Minibinder variants against the helical face of a NifU family protein

A lone histidine marks this site. It sits near the end of a target helix, next to a glycine and an alanine, on a surface otherwise made largely of small and greasy side chains. The target is a NifU family protein from Actinomycetes, and the sequence used may be one domain of it.

Target sequence: MSGQQIVLEELERALETIRPRLRGHAGDMTAEIAAPGVVAVTFEGACETCPAMAVTYAGLVRTELLAVAGVQTVKASQVHASGRSLNRIAKALGGRVVDVESPAPEAQRS

The histidine is H25. Around it lie P51, A52, V55, G59 and L60 on one stretch of the target, and R88, I89, A92 and L93 on another. R21 and R88 add positive charge to a mostly apolar face. The binder is a 70-residue helical minibinder.

Starting binder: PSARFRRLFRRIARTFLIVGDFREAVKLGEELLREHDVSDRIRESYERSKGKPGTFTHFLAHMLEFILNQ

Structure prediction before any mutation:
Amino acid sequence: MSGQQIVLEELERALETIRPRLRGHAGDMTAEIAAPGVVAVTFEGACETCPAMAVTYAGLVRTELLAVAGVQTVKASQVHASGRSLNRIAKALGGRVVDVESPAPEAQRS
Amino acid sequence: PSARFRRLFRRIARTFLIVGDFREAVKLGEELLREHDVSDRIRESYERSKGKPGTFTHFLAHMLEFILNQ
Repeated sequence: MSGQQIVLEELERALETIRPRLRGHAGDMTAEIAAPGVVAVTFEGACETCPAMAVTYAGLVRTELLAVAGVQTVKASQVHASGRSLNRIAKALGGRVVDVESPAPEAQRS
Repeated sequence: PSARFRRLFRRIARTFLIVGDFREAVKLGEELLREHDVSDRIRESYERSKGKPGTFTHFLAHMLEFILNQ
């Protein structure tokens, strides 16, 4: 059964919160809905450097996007840190953690 | 690392990432390094980053690696 659809007004508000913080770091990002409940993030500028990207992602970007109604999963192919590492980073920064699973065993069939 | 160390680090990270106040984050970073003994690598990263908002997250990342690998 599909969950709630992503609420676009909330998504736009989250991006309005996130982007000024990134631009203060000489970075930026884009986000798009990649599938039902899934937001894909692409980092730009100074935010492209790992592991600094993992800090920004887990501490700000993923946490804010997961608070948007209808968002179940946030993906960022540029972030190479493991799900466990990202959760440890998020916890250290007071952000949200997510369940650590094998990435994408076929959607919906887990 | 001590509970005080972790609290100060979280405050630095939140000040920089959430509040967006680079100057305050740098001041808190200096305070942390004055109070706590960290590796030369972390001190060097701070020195490179304290005048450059675009690279300050590198200092945060090194600090996190230190905290998480203890």

Both the structures and the changes in binding described here are computed; none has been measured. The starting binder has no settled predicted placement on the target, so its contacts are unknown. Each variant is compared with the incumbent, the best design so far.

The first variant carries A13->K + H58->F + A61->I + E65->Q, one swap in helix 1 and three in helix 4. It is predicted to diminish binding, and the incumbent stays. Neither design has a settled placement, so no contact explains the loss. Lysine does bring a charge to position 13, which may suit a greasy surface poorly, but four swaps came together and none can be singled out.

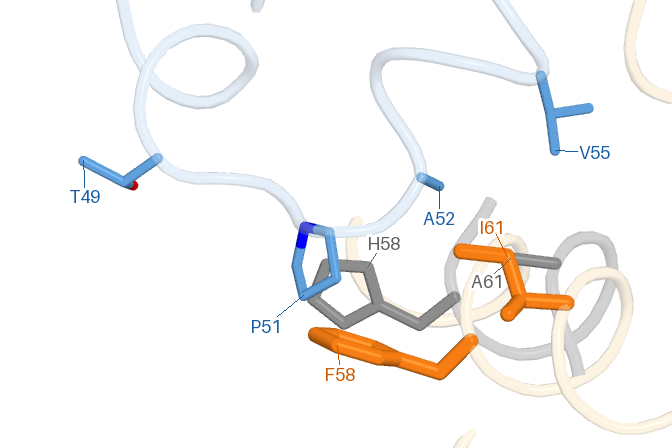
Close-up of A61->I and H58->F, with target residues T49, P51, A52 and V55; the old side chain is gray, the new one orange and the target blue. In every panel, a dashed line is a polar contact in that particular model; the text follows the consensus of the predictions, so the two can differ.

The next variant makes two swaps in helix 1, F9->L + L17->S. The result is a predicted loss, and neither swap is kept. Again there is no reliable placement before or after. Serine is smaller and more polar than leucine, so a plausible inference is that position 17 loses greasy surface, though F9->L shares the result.

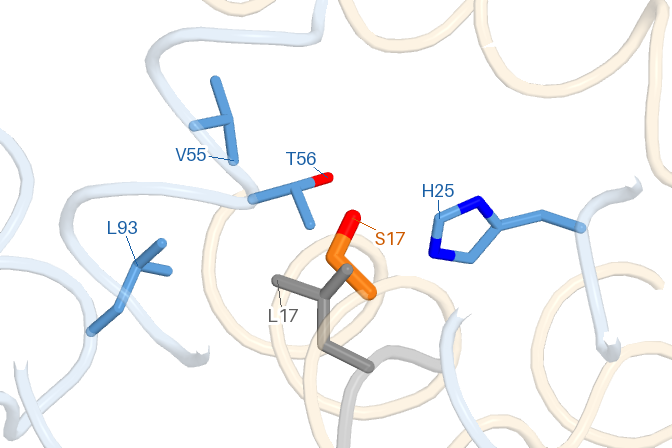
Close-up of L17->S, with target residues H25, V55, T56 and L93.

Helix 1 also takes all four swaps of F9->I + F16->Y + L17->A + V19->S. This variant is expected to reduce affinity, so the incumbent is unchanged. The contacts remain undefined on both sides of the comparison. Three of the swaps trim or polarize apolar side chains and F16->Y adds a hydroxyl, so the helix probably becomes less greasy overall.

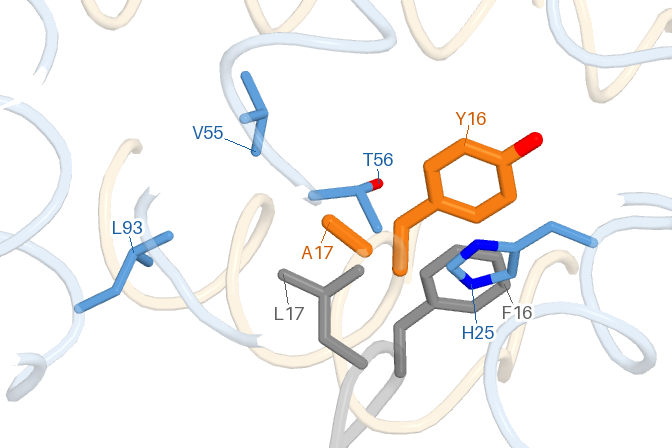
Close-up of L17->A and F16->Y, with target residues H25, V55, T56 and L93.

R10->Q + R14->M + I18->M in helix 1, with L64->M in helix 4, gives another predicted loss and is set aside. Two positive charges disappear and two branched side chains become flexible methionines. Without a dependable placement, it is unclear which of these changes matters.

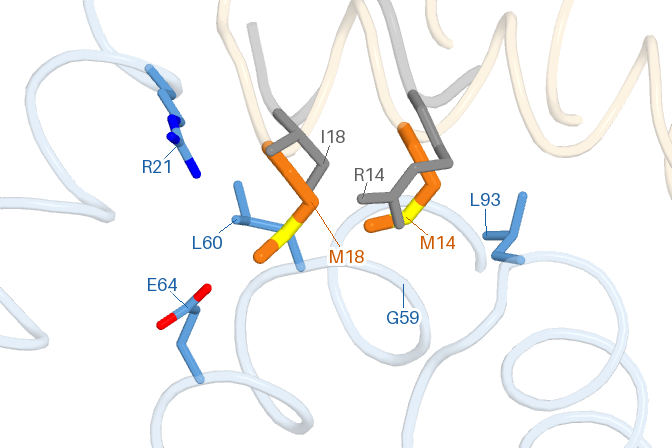
Close-up of I18->M and R14->M, with target residues R21, G59, L60, E64 and L93.

A further helix 1 variant combines F9->I + F16->D + I18->D. It is predicted to weaken binding, and the incumbent holds. No contact can be compared here either. The likeliest reason is the pair of aspartates, which put negative charge where there had been two apolar side chains.

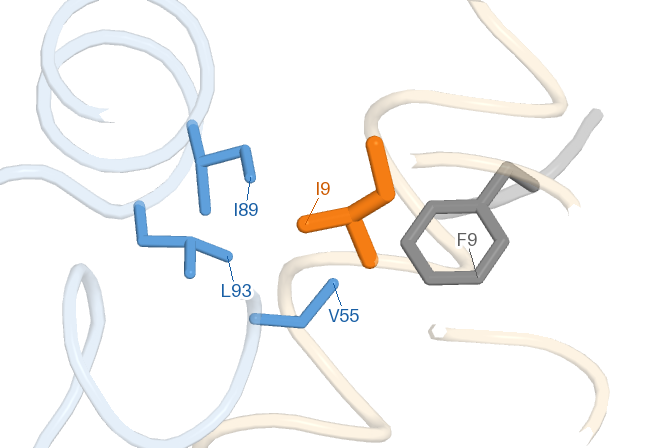
Close-up of F9->I, the old binder laid onto the new pose, with target residues V55, I89 and L93.

I18->L + S39->P pairs a helix 1 swap with one in a loop. Predicted affinity is essentially unchanged, and the incumbent is retained. Isoleucine and leucine are similar in size and greasiness, which fits a small effect, but the contacts of both positions are still unresolved.

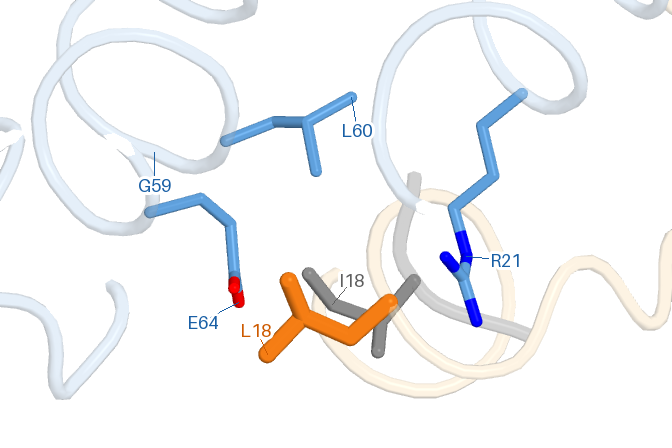
Close-up of I18->L, with target residues R21, G59, L60 and E64.

The following variant joins L8->F in helix 1, V38->I in a loop, L68->F in helix 4 and Q70->M at the chain's end. It brings a predicted gain and becomes the incumbent, with all four swaps carried forward. The binder now has a defined placement. F68 rests against the target's A92, and its backbone hydrogen-bonds to R88; M70 lies against I89. F8 and I38 make no steady contact. Larger or greasier side chains at 68 and 70 probably suit this apolar patch, though the four swaps are not separated.

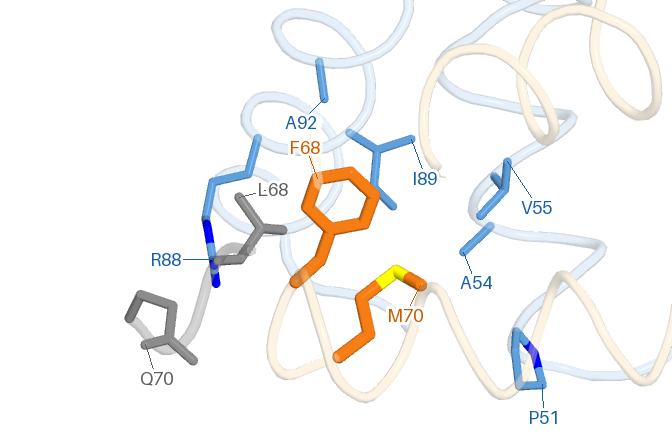
Close-up of L68->F and Q70->M, with target residues P51, A54, V55, R88, I89 and A92.

R10->M + G54->T + F68->A is expected to reduce affinity, and the incumbent stays. Beforehand, R10 grazes A92 and L93, G54 grazes A26 and A46, and F68 holds the contacts just described. Afterward the placement is no longer dependable. Alanine removes the large aromatic ring at 68, a reasonable but unproven explanation, since two other positions change as well.

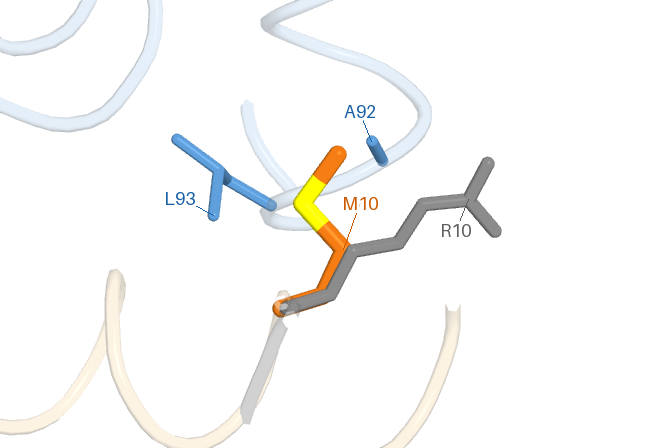
Close-up of R10->M, with target residues A92 and L93.

With R14->Y + H58->L + H62->F, one swap falls in helix 1 and two in helix 4. Binding is predicted to suffer, so none is adopted. In the incumbent, the R14 side chain hydrogen-bonds to the backbone of L93 and lies along that residue, H58 lightly meets A46 and T49, and H62 has no steady contact. The variant has no settled placement. Tyrosine lacks arginine's charge and long flexible chain, which may cost the contact at L93.

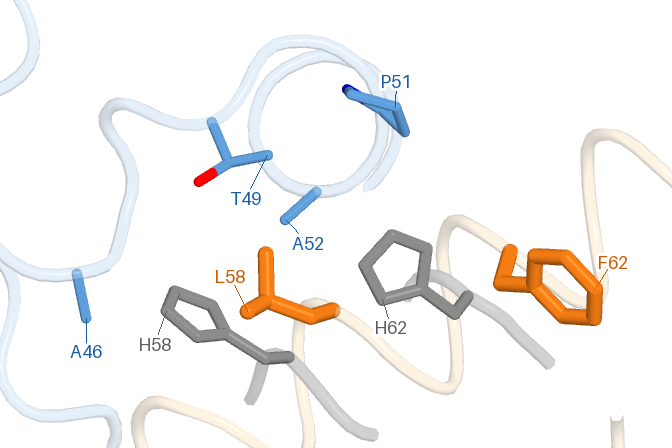
Close-up of H58->L and H62->F, with target residues A46, T49, P51 and A52.

I18->L returns, this time with E65->R in helix 4. The pair is predicted to boost binding, and both swaps join the incumbent. I18 had been resting on G59 and L60; L18 instead meets V55, G59 and L93. Position 65 only skims P51 before and after. Leucine's different branching may let it reach a wider apolar patch, but E65->R could also contribute.

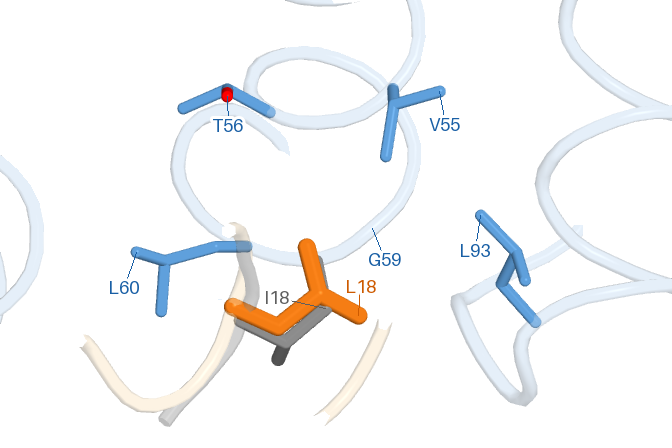
Close-up of I18->L, with target residues V55, T56, G59, L60 and L93.

The variant R10->T + P53->Q + N69->D touches helix 1, helix 4 and the final loop. Its predicted binding is about level with the incumbent, which is kept. T10 only grazes A92 and L93, whereas R10 rests firmly on L93. Q53 keeps P53's contact with H25 and adds a side-chain hydrogen bond to the backbone of G24. Position 69 brushes R88 either way. Elsewhere, R14 gains a hydrogen bond to the backbone of A92 and F68 reaches V55, while L18 loses V55 and T57 loses its hydrogen bond to the H25 backbone and its packing against A46. These gains and losses may roughly cancel.

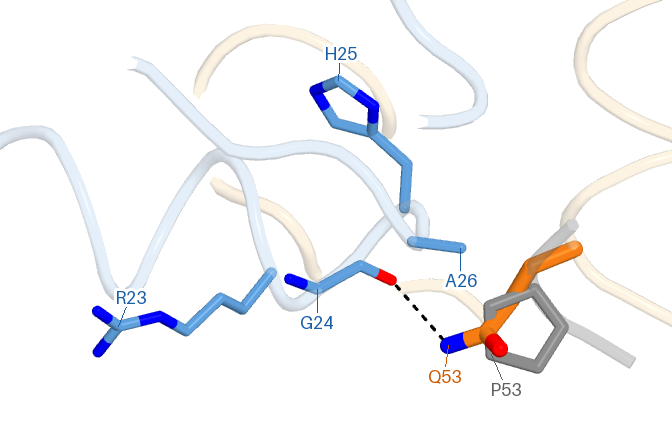
Close-up of P53->Q, with target residues R23, G24, H25 and A26.

E30->R + E31->R in helix 2 are combined with N69->Q in the final loop. The outcome is a predicted gain, and all three swaps are carried forward. N69 merely brushes R88, while the backbone of Q69 hydrogen-bonds to it. L64 also settles against P51, though L18 gives up V55. Neither arginine in helix 2 has a steady target contact, so the contacts do not show what those charge reversals contribute.

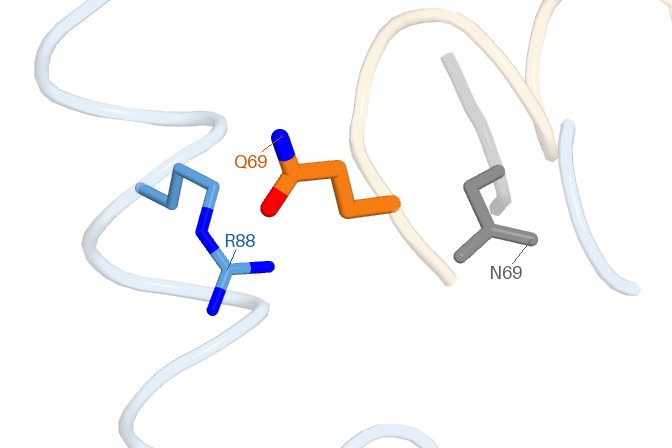
Close-up of N69->Q, with target residue R88.

R14->K + T57->V + H62->P is likewise predicted to enhance affinity, and it becomes the incumbent. The contacts do not explain why. K14 grazes only L93 where R14 grazed A92 as well, V57 keeps a light touch on A52 but loses those to H25, A46 and T49, and position 62 stays clear of the target. The backbone hydrogen bond from F16 to H25 also disappears.

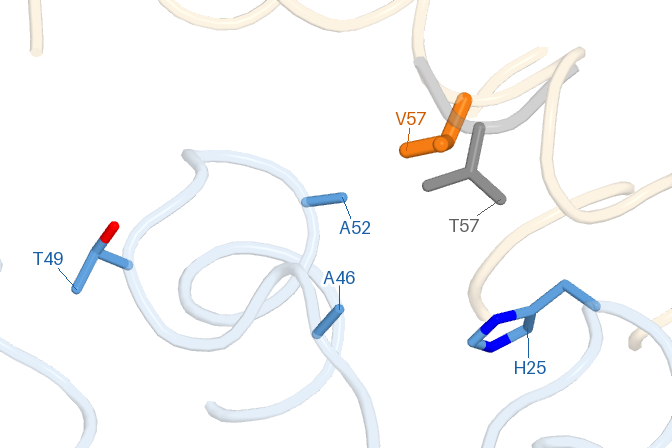
Close-up of T57->V, with target residues H25, A46, T49 and A52.

F16->M + L18->F in helix 1 and M70->Q in the final loop make up the next variant. A large predicted loss follows, and the incumbent remains. F16 had rested on H25, L18 on G59, L60 and L93, and M70 on P51 and I89; no dependable placement survives. All three swaps alter a firm contact, and glutamine in particular is a polar replacement for an apolar side chain, but their shares cannot be divided.

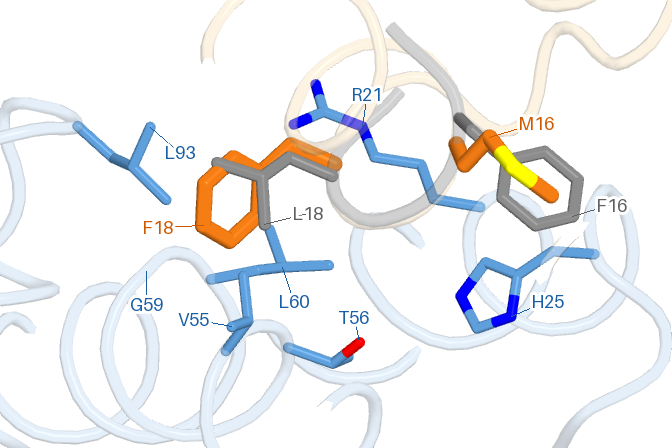
Close-up of L18->F and F16->M, the variant laid onto the earlier design's pose, with target residues R21, H25, V55, T56, G59, L60 and L93.

V19->Q + D37->S + G54->A spans helix 1, a loop and helix 4. Predicted affinity barely moves, and the incumbent is kept. Position 19 grazes R21 and position 54 grazes A26 with either residue, while position 37 has no steady contact. The unchanged contacts agree with the flat outcome.

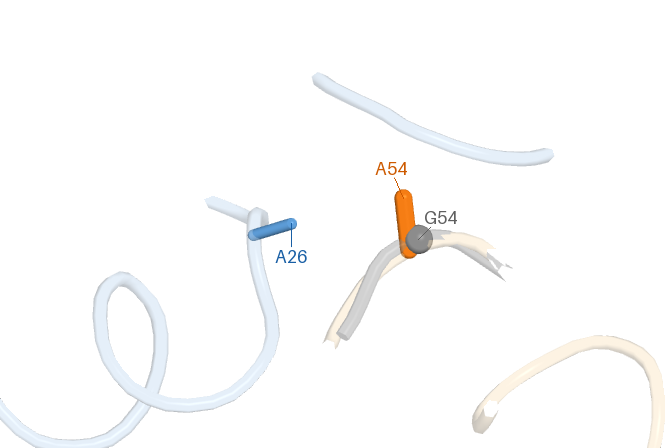
Close-up of G54->A, with target residue A26.

G20->A + F22->M changes the loop after helix 1 and the start of helix 2. This variant is expected to reduce affinity sharply, and neither swap is taken up. G20 only skims R21 and G24, and F22 only skims G24, so the lost contacts seem too slight to account for a vanished placement. Glycine allows backbone shapes that alanine does not, so a disturbed turn is possible, but the contacts cannot confirm it.

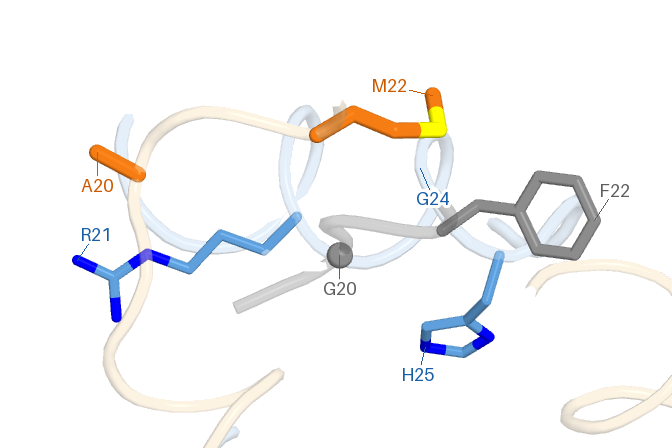
Close-up of G20->A and F22->M, the variant laid onto the earlier design's pose, with target residues R21, G24 and H25.

L17->Y in helix 1 is joined by A61->G + L64->Y in helix 4. Binding is predicted to drop heavily, and the incumbent stands. The binder shifts on the target. Y17 still rests on H25, A52 and V55 but loses its backbone hydrogen bond to H25; G61 only grazes P51, where A61 had lain against it; and Y64 exchanges A52 for I89 while keeping P51 and V55. F68 also loses its backbone hydrogen bond to R88, and M70 its contact with P51. Two bulkier tyrosines may force the shift, though A61->G cannot be excluded.

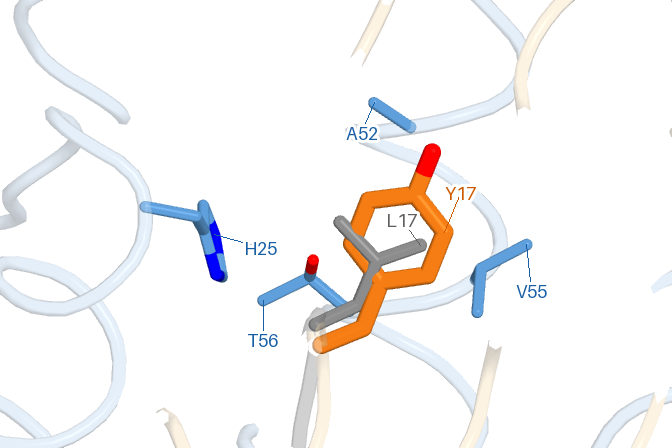
Close-up of L17->Y, with target residues H25, A52, V55 and T56.

The overall best design is therefore the one that gained R14->K + T57->V + H62->P on top of the earlier accepted swaps. It is predicted to bind far better than the starting binder.

Final binder: PSARFRRFFRRIAKTFLLVGDFREAVKLGRRLLREHDISDRIRESYERSKGKPGTFVHFLAPMLRFIFQM

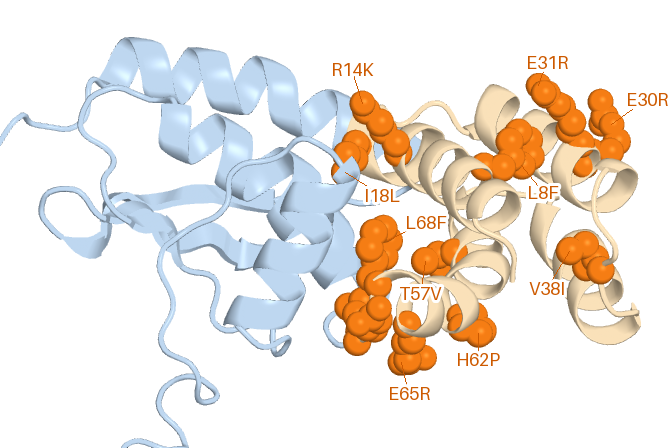
The whole final complex, with the target pale blue, the binder pale orange and the side chains that differ from the start shown as orange spheres.

The predictions favor a binder that covers this face with two helices and a short greasy tail. In helix 1, L17 lies against H25, A52 and V55, F16 against H25, and L18 against G59, L60 and L93. Position 17 appears to need a medium-sized apolar side chain: serine, alanine and tyrosine all appear in losing variants. At 16, the aromatic phenylalanine is favored over tyrosine, aspartate or methionine, and at 18 leucine is the best-supported choice. Every one of these comparisons includes other swaps, so the preferences are provisional.

In helix 4, L64 meets P51, A52 and V55, A61 and R65 lie against P51, and P53 meets H25. The predictions favor keeping 61 small but not bare, since both isoleucine and glycine occur in losing variants, and keeping leucine at 64. Position 53 seems more tolerant. At the end of the chain, F68 covers V55, I89, A92 and L93, and M70 covers P51 and I89, which argues for large apolar side chains there. The backbones of F68 and Q69 both hydrogen-bond to R88, so this segment also needs to lie close to that arginine.

At the edge, R10 rests on A92 and L93, but threonine costs little in the one variant that tries it. What the predictions advise against is negative charge at 16 and 18, a polar side chain at 70, trimming 68 to alanine, and altering G20 and F22 together. The benefits seen with the swaps at 14, 30, 31, 57 and 62 remain unexplained by contacts, and are better treated as features of this design than as general rules.